Researcher: The target is an anti-sigma factor antagonist from Leptospiraceae: MEIKTKKIGKHTLVHLNGRLDITHSDEVEAKLADDVQNGDGDIIINLELISYISSSGIRIFVGMVRELDKQGRKLKLCCITPPVKKVFDVVELLDLFEVFETEQEAVNSLSK

The starting design is a 70-residue minibinder: SEKEIIKRLKERLKELKKKLENSDYENYKKEVKKVARDFIMFVAKFDGDSKDNRDLIEIFDKVIERLVGQ

A model of the two together, with the target as the first chain:
Amino acid sequence: MEIKTKKIGKHTLVHLNGRLDITHSDEVEAKLADDVQNGDGDIIINLELISYISSSGIRIFVGMVRELDKQGRKLKLCCITPPVKKVFDVVELLDLFEVFETEQEAVNSLSK
Amino acid sequence: SEKEIIKRLKERLKELKKKLENSDYENYKKEVKKVARDFIMFVAKFDGDSKDNRDLIEIFDKVIERLVGQ
């Protein structure tokens, strides 16, 4: 799993490349843990290079939304691929997230 | 209790896995969606014990992979 992070002001843009199976989802959660607990901006997850998501992948995003909401911060998802969208549709949890078709739309949604 | 909820979810997932091995997704679509939603919401709520839920997560993921044709 490749995880790249970039700051946009106080906000964080995350690029994931690979498969969000159980092992790699734990890796992503650990990598982002400090920003989730101690950061002060929104987090954008770009999923364009994610070909698979497990329940663990959705679980970490649900957990992040909840924690960030307590802090007045947002989790934003963009570029969801068709195979990943099928999983979200089965569990009917996509409505918990701010979802954008493109990264630029997600970036444009960031508060100043 | 958390242990009782986990036990019930494991039983439901095990039954679903067996049913899906023998029949089509469309026969169990609503049951699968409810179990999937309950499982993710429960695990997200009690995330502090995610290691203890790893076997349940693996069972659930195999059910979902079957349903989406992966």

How does it sit?

Modeller: The structures here are models, so every effect on binding is computed rather than measured. The binder lays helices 2 and 4 against the target. On helix 2, A36, I40 and A44 meet a hydrophobic patch formed by the target's I58, V62, V91 and L93, while K33 and R37 reach the target's loop residue E92. On helix 4, D61 hydrogen-bonds to the target's S55, and I64 and V68 rest against its V87.

Researcher: The first mutation is I to Y at position 40, where isoleucine contacts the target's I58, V91 and L93. Is the mutant predicted to bind more strongly or more weakly than the start?

Modeller: Neither, it is about on par, so the start stays. Tyrosine keeps I58 and L93, reaches R59 and hydrogen-bonds to S55, but gives up V91. The binder's I57 and F60 also lose contact, so gains and losses may cancel.

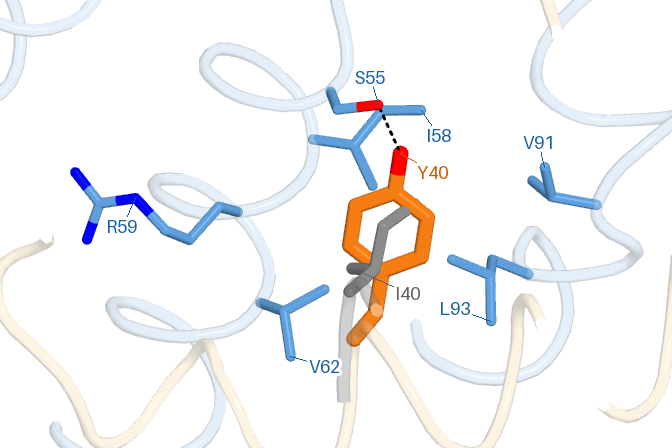
I to Y at position 40 near the target's S55, I58 and L93, with the old side chain gray, the new one orange and target residues blue. The close-ups each come from a single predicted structure, whose polar contacts are dashed; a bond that most other predictions lack is treated as absent in the text.

Researcher: Next come R to E at position 37, E to S at 58 and Q to T at 70. R37 bonds to the target's E92 backbone and lies against L93, E58 grazes I22, and Q70 has no regular partner. Can this mutant out-bind the start in the models?

Modeller: No, it falls short, with no reliable placement. An acid near the target's E92 and D95 could be repelled, though the mutations cannot be separated.

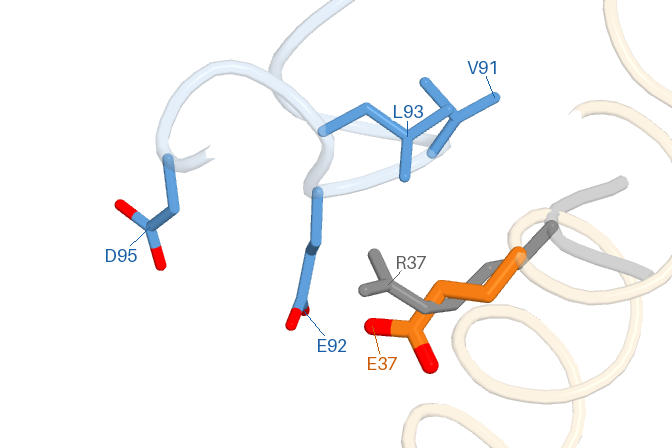
R to E at position 37 beside the target's E92, L93 and D95.

Researcher: Describe the change in predicted affinity from K to L at position 33 with V to D at 68. K33 touches the target's V90 and forms a salt bridge with E92; V68 rests on K86 and V87.

Modeller: It falls, and the pose is uncertain. Losing the salt bridge or pressing a charge against V87 could each be costly.

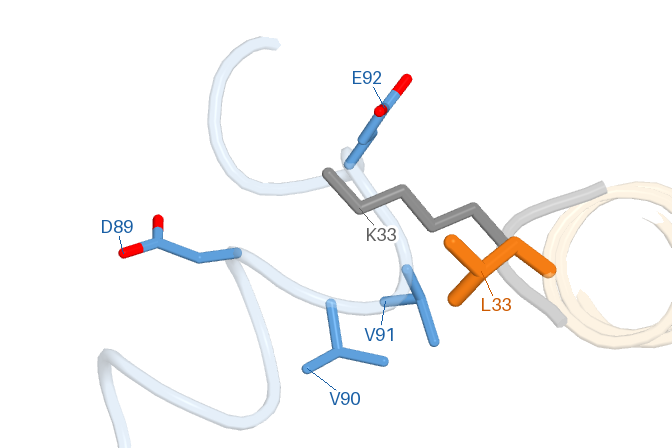
K to L at position 33 near the target's V90 and E92.

Researcher: Take D to P at position 47, which has no lasting contact, and L to Q at 67, which brushes the target's V90. Is the predicted binding stronger or weaker?

Modeller: Stronger, making this the best design so far. Q67 settles against V90 and P47 skims R59. The binder's M41 gains V62 and its I64 shifts from V87 to V90 and V91, though F60 leaves S55. Better seating on the hydrophobic patch may explain it, but neither mutation can take sole credit.

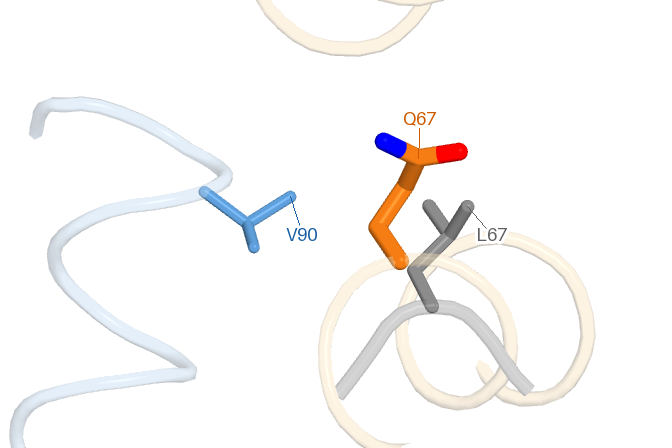
L to Q at position 67 beside the target's V90.

Researcher: Now K to E at position 33, where lysine pairs with the target's E92. Is it expected to out-bind the best design so far?

Modeller: No, it falls far short, and no dependable pose emerges. Glutamate probably turns attraction to E92 into repulsion.

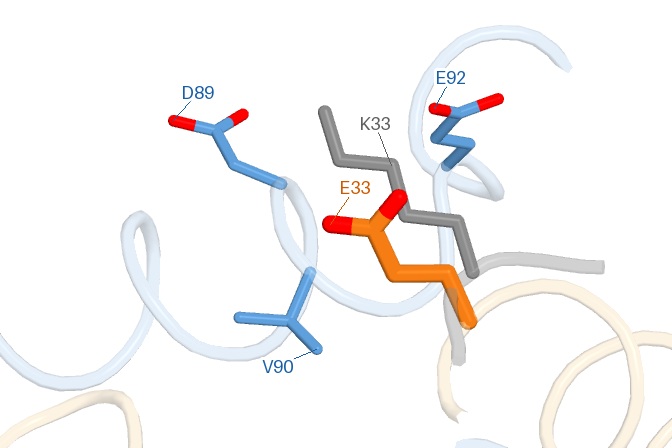
K to E at position 33 near the target's D89 and E92.

Researcher: What happens to predicted affinity with R to N at position 37 and I to W at 57? R37 engages the target's E92 backbone and L93 and now forms a salt bridge with D95; I57 touches I22.

Modeller: It falls sharply, leaving the placement unresolved. Asparagine is uncharged and probably too short for arginine's job, but the bulky tryptophan may also interfere.

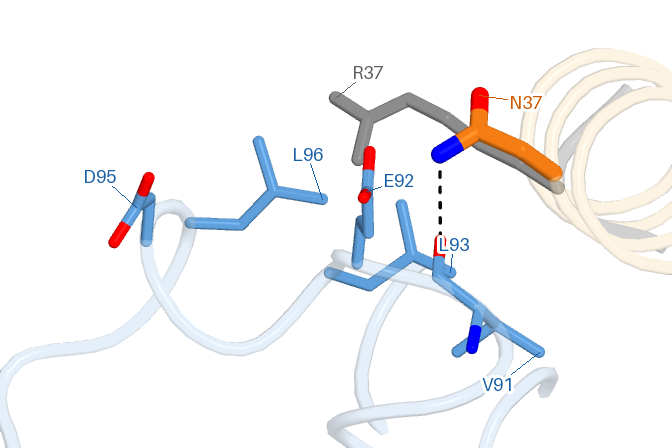
R to N at position 37 near the target's E92, L93 and D95.

Researcher: M41 lies against the target's V62 and L96. Does M to Q at position 41 give a stronger or weaker predicted binder?

Modeller: Weaker, without a trustworthy pose. A polar amide likely suits those hydrophobic neighbours poorly.

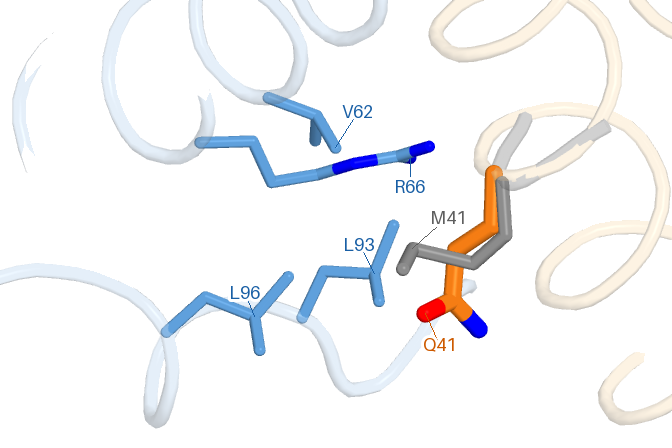
M to Q at position 41 near the target's V62 and L96.

Researcher: D61 touches the target's S54 and hydrogen-bonds to S55, including its backbone. Can D to P at position 61 out-bind the best design so far in the models?

Modeller: No, it falls well short, and its docking is uncertain. Proline cannot reproduce those bonds and may also distort helix 4.

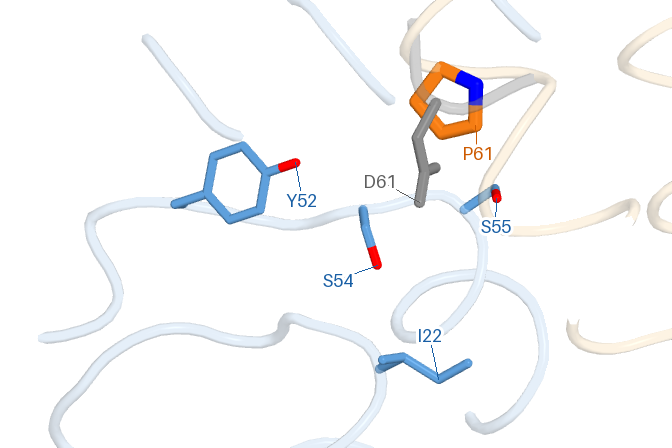
D to P at position 61 beside the target's S54 and S55.

Researcher: Describe the predicted effect of R to I at position 37 with D to L at 61. The old residues hold the target's E92, L93 and D95, and its S54 and S55, respectively.

Modeller: Predicted affinity drops steeply, with no settled pose. Hydrocarbon side chains cannot supply either set of polar bonds, though each mutation's share is unknown.

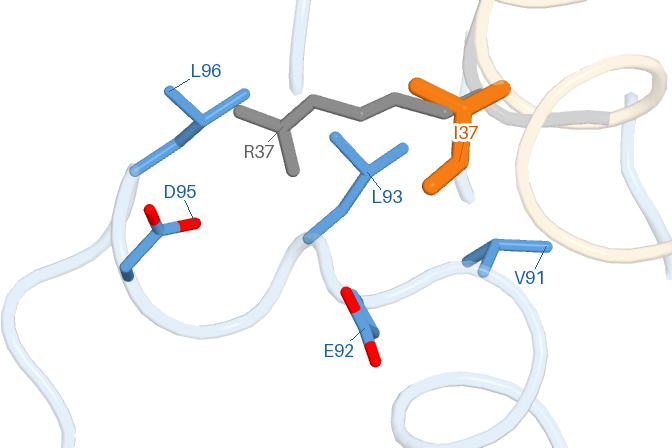
R to I at position 37 near the target's E92 and D95, with the mutant laid onto the earlier design's pose.

Researcher: D49, in helix 3, makes no steady contact with the target. Is D to A at position 49 predicted to be stronger or weaker?

Modeller: Stronger, and it becomes the best design so far. Alanine makes no contact either. Elsewhere, the binder's R54 regains a salt bridge to the target's D26, and K33 comes off E92. The contacts give no clear explanation, although alanine may steady the helix.

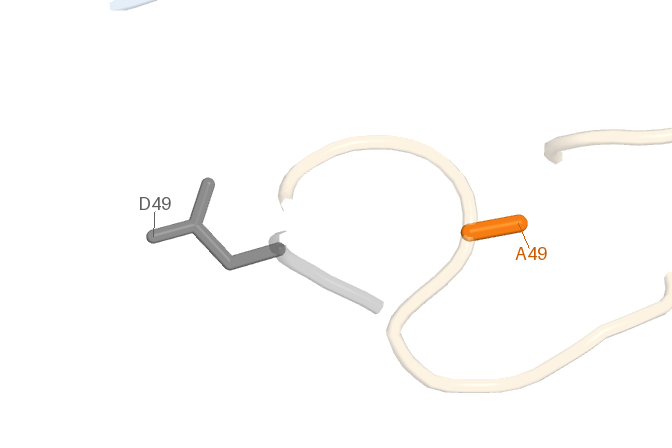
D to A at position 49, with the old binder laid onto the new pose and no target residue close enough to draw.

Researcher: Consider K to Y at position 33, I to V at 40 and D to L at 61. K33 now touches the target's V90, I40 spans S55, I58, R59, V91 and L93, and D61 bonds to S55. Is this expected to out-bind the best design so far?

Modeller: No, it falls far behind and cannot be placed reliably. Losing D61's bonds is a plausible cause, but the other mutations may contribute.

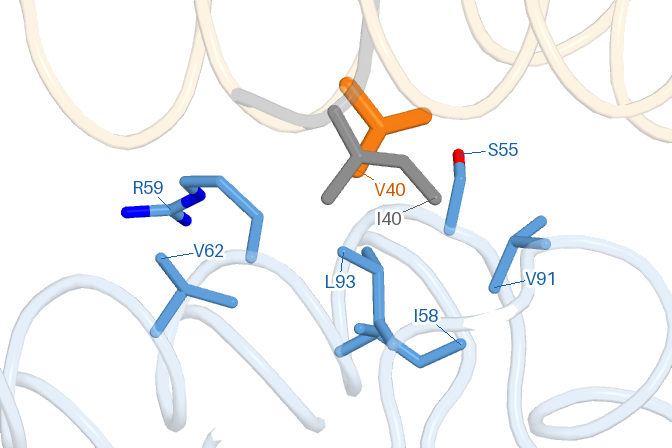
I to V at position 40 near the target's I58, V91 and L93, with the mutant laid onto the earlier design's pose.

Researcher: How does predicted affinity respond to M to I at position 41 and N to Q at 53? M41 contacts the target's V62, while N53 sits in a loop without a partner.

Modeller: It falls. I41 loses V62 and only grazes L93, Q53 stays unengaged, and K33 slips off V90. Looser packing is possible, but neither mutation is isolated.

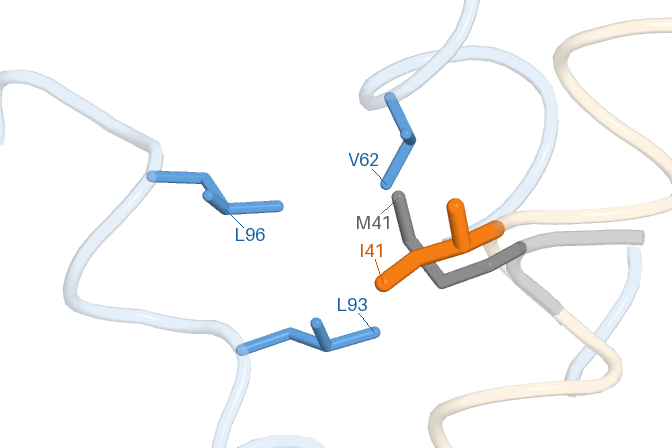
M to I at position 41 near the target's V62 and L93.

Researcher: Now M to I at position 41 comes with I to Q at 57 and E to W at 65. M41 meets the target's V62, I57 meets I22, and E65 hydrogen-bonds to Y52. Stronger or weaker, as modelled?

Modeller: Much weaker. I41 reaches L93, Q57 skims S55 and S56, and W65 lies across S54, S55, I58 and V87. Meanwhile D61 loses S54 and its bond to the S55 backbone, and I40 loses V91. The tryptophan may be crowding out more useful contacts.

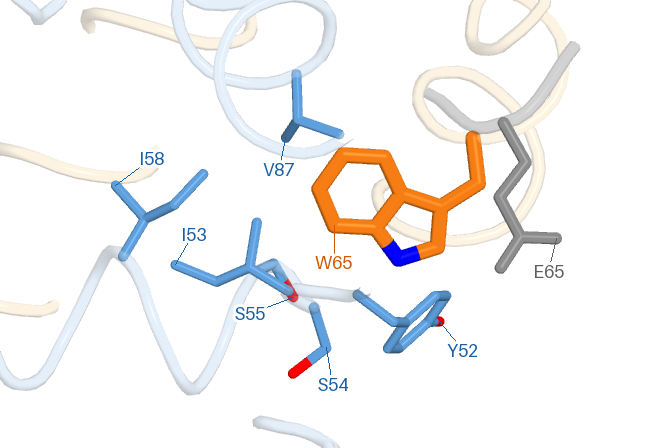
E to W at position 65 among the target's Y52, S54, S55 and V87.

Researcher: What about I to V at position 40 alone, where isoleucine covers the target's S55, I58, R59, V91 and L93? Is it predicted to beat the best design so far?

Modeller: No, it falls short. Valine loses R59 and V91, although the binder's M41 picks up L93. Since tyrosine held level, this site seems to tolerate extra bulk better than a shorter side chain.

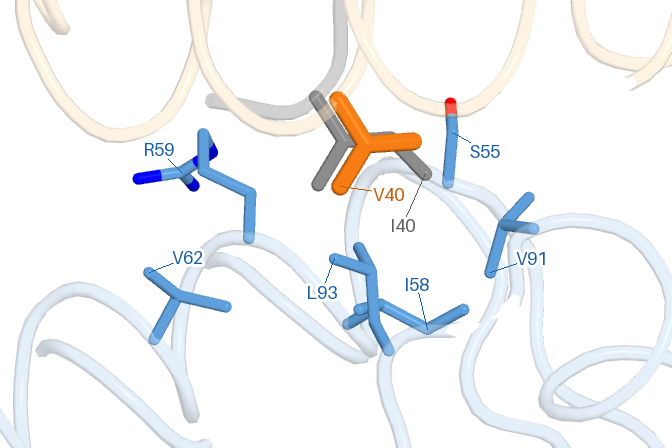
I to V at position 40 near the target's I58, R59 and V91.

Researcher: Describe the change in predicted affinity from M to I at position 41, V to Q at 43 and G to N at 48. M41 touches the target's V62, V43 touches R59, and G48 has no steady contact.

Modeller: It rises, giving a new best design so far. I41 brushes L93, Q43 keeps R59, and N48 stays clear. The binder's K45 gains R66, while K33 and I64 leave V90 and R54 loses its salt bridge. Glutamine may suit the polar R59 better than valine, but the cause is unresolved, and I41 also appeared in weaker mutants.

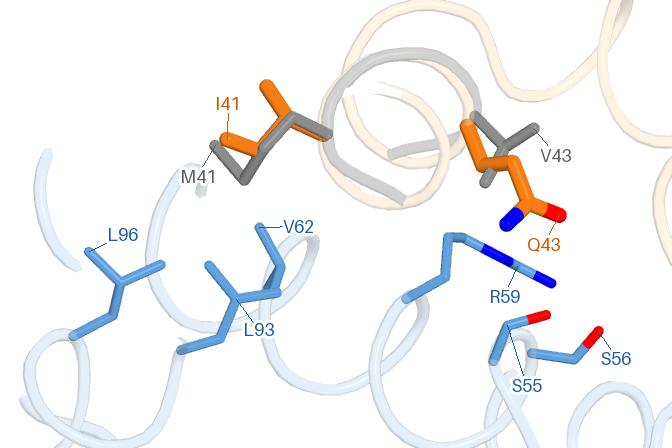
V to Q at position 43 and M to I at 41 near the target's R59, V62 and L93.

Researcher: Next are K to Q at position 45, I to L at 57 and Q to F at 67. K45 lies against the target's like-charged R66, I57 against I22, and Q67 against V90. Is predicted binding stronger or weaker?

Modeller: Far weaker. F67 keeps V90, but Q45 and L57 make only glancing contacts. I40 loses S55 and R59, and I64 loses V91. That loosening of the centre may outweigh any relief of charge repulsion.

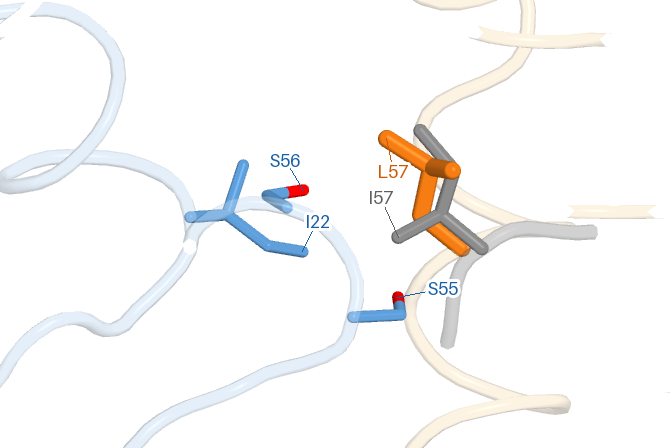
I to L at position 57 near the target's I22, S55 and S56.

Researcher: Can K to G at position 33 with E to S at 58 out-bind the best design so far in the models? K33 is again paired with the target's E92, and E58 has no regular partner.

Modeller: No, it falls short. G33 just skims V90 and V91, S58 makes no contact, and I64 moves from V91 to V87. The salt bridge seems to be lost without enough compensation, though S58 could matter too.

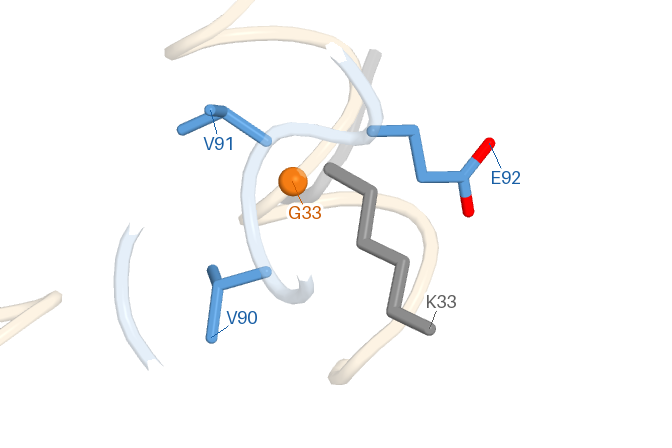
K to G at position 33 beside the target's V90, V91 and E92.

Researcher: Pair K to G at position 33 with A to L at 36. K33 has that salt bridge to E92, and A36 only grazes the target's V91. What does predicted affinity do?

Modeller: It rises, and this becomes the best design so far. L36 sits against V91, with G33 lightly touching V90 through E92. I41 gains L93 and I64 gains S55, while I57 leaves I22. Leucine's reach probably helps, perhaps with glycine making room, so the salt bridge appears dispensable in this setting.

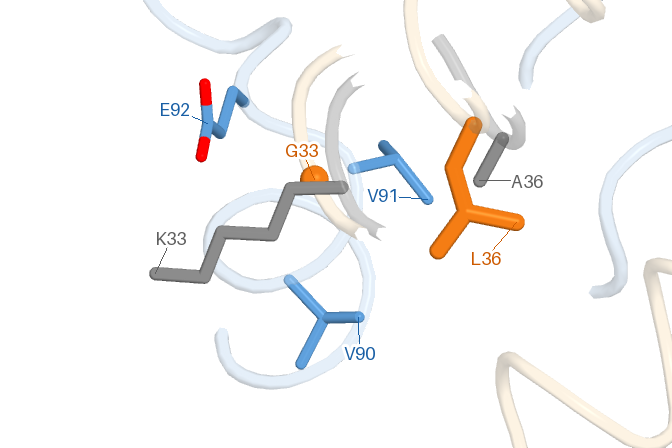
K to G at position 33 and A to L at 36 near the target's V90, V91 and E92.

Researcher: L36 rests on the target's V91. Is L to V at position 36 a stronger or weaker binder in the prediction?

Modeller: Weaker, so leucine stays. Valine still contacts V91, but it is shorter and less favourable in a helix, either of which could explain the drop.

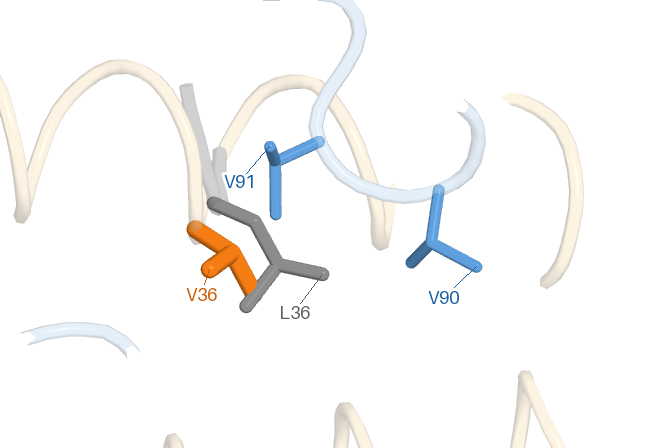
L to V at position 36 beside the target's V90 and V91.

Researcher: Which design is best overall?

Modeller: The one carrying G33, L36, I41, Q43, P47, N48, A49 and Q67: SEKEIIKRLKERLKELKKKLENSDYENYKKEVGKVLRDFIIFQAKFPNASKDNRDLIEIFDKVIERQVGQ

Its interface is modelled with confidence, and it is predicted to bind far better than the start.

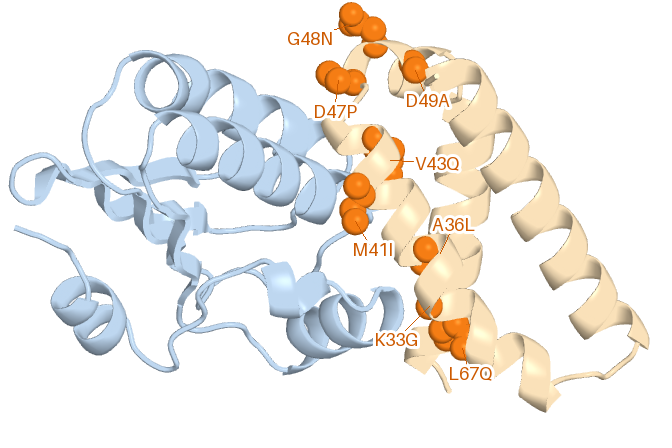
The final complex, with the target pale blue, the binder pale orange and side chains that differ from the start as orange spheres.

Researcher: What does this target want from a binder?

Modeller: The predictions favor hydrophobic cover for the target's I58, V62, V91 and L93, supplied by the binder's L36, I40, I41, A44 and I64, with V68 on V87. Around that core, they favor aspartate at 61 for the target's S55 and arginine at 37 for its E92 backbone and D95, although R37 was only ever replaced alongside other mutations. Glutamines at 43 and 67 fit beside the target's R59 and V90, with the same caveat about combined changes.

They disfavor shortening 36 or 40 to valine, glutamine at 41, proline at 61, and glutamate at 33 facing the target's E92. Added bulk that displaces D61's backbone bond also looks risky.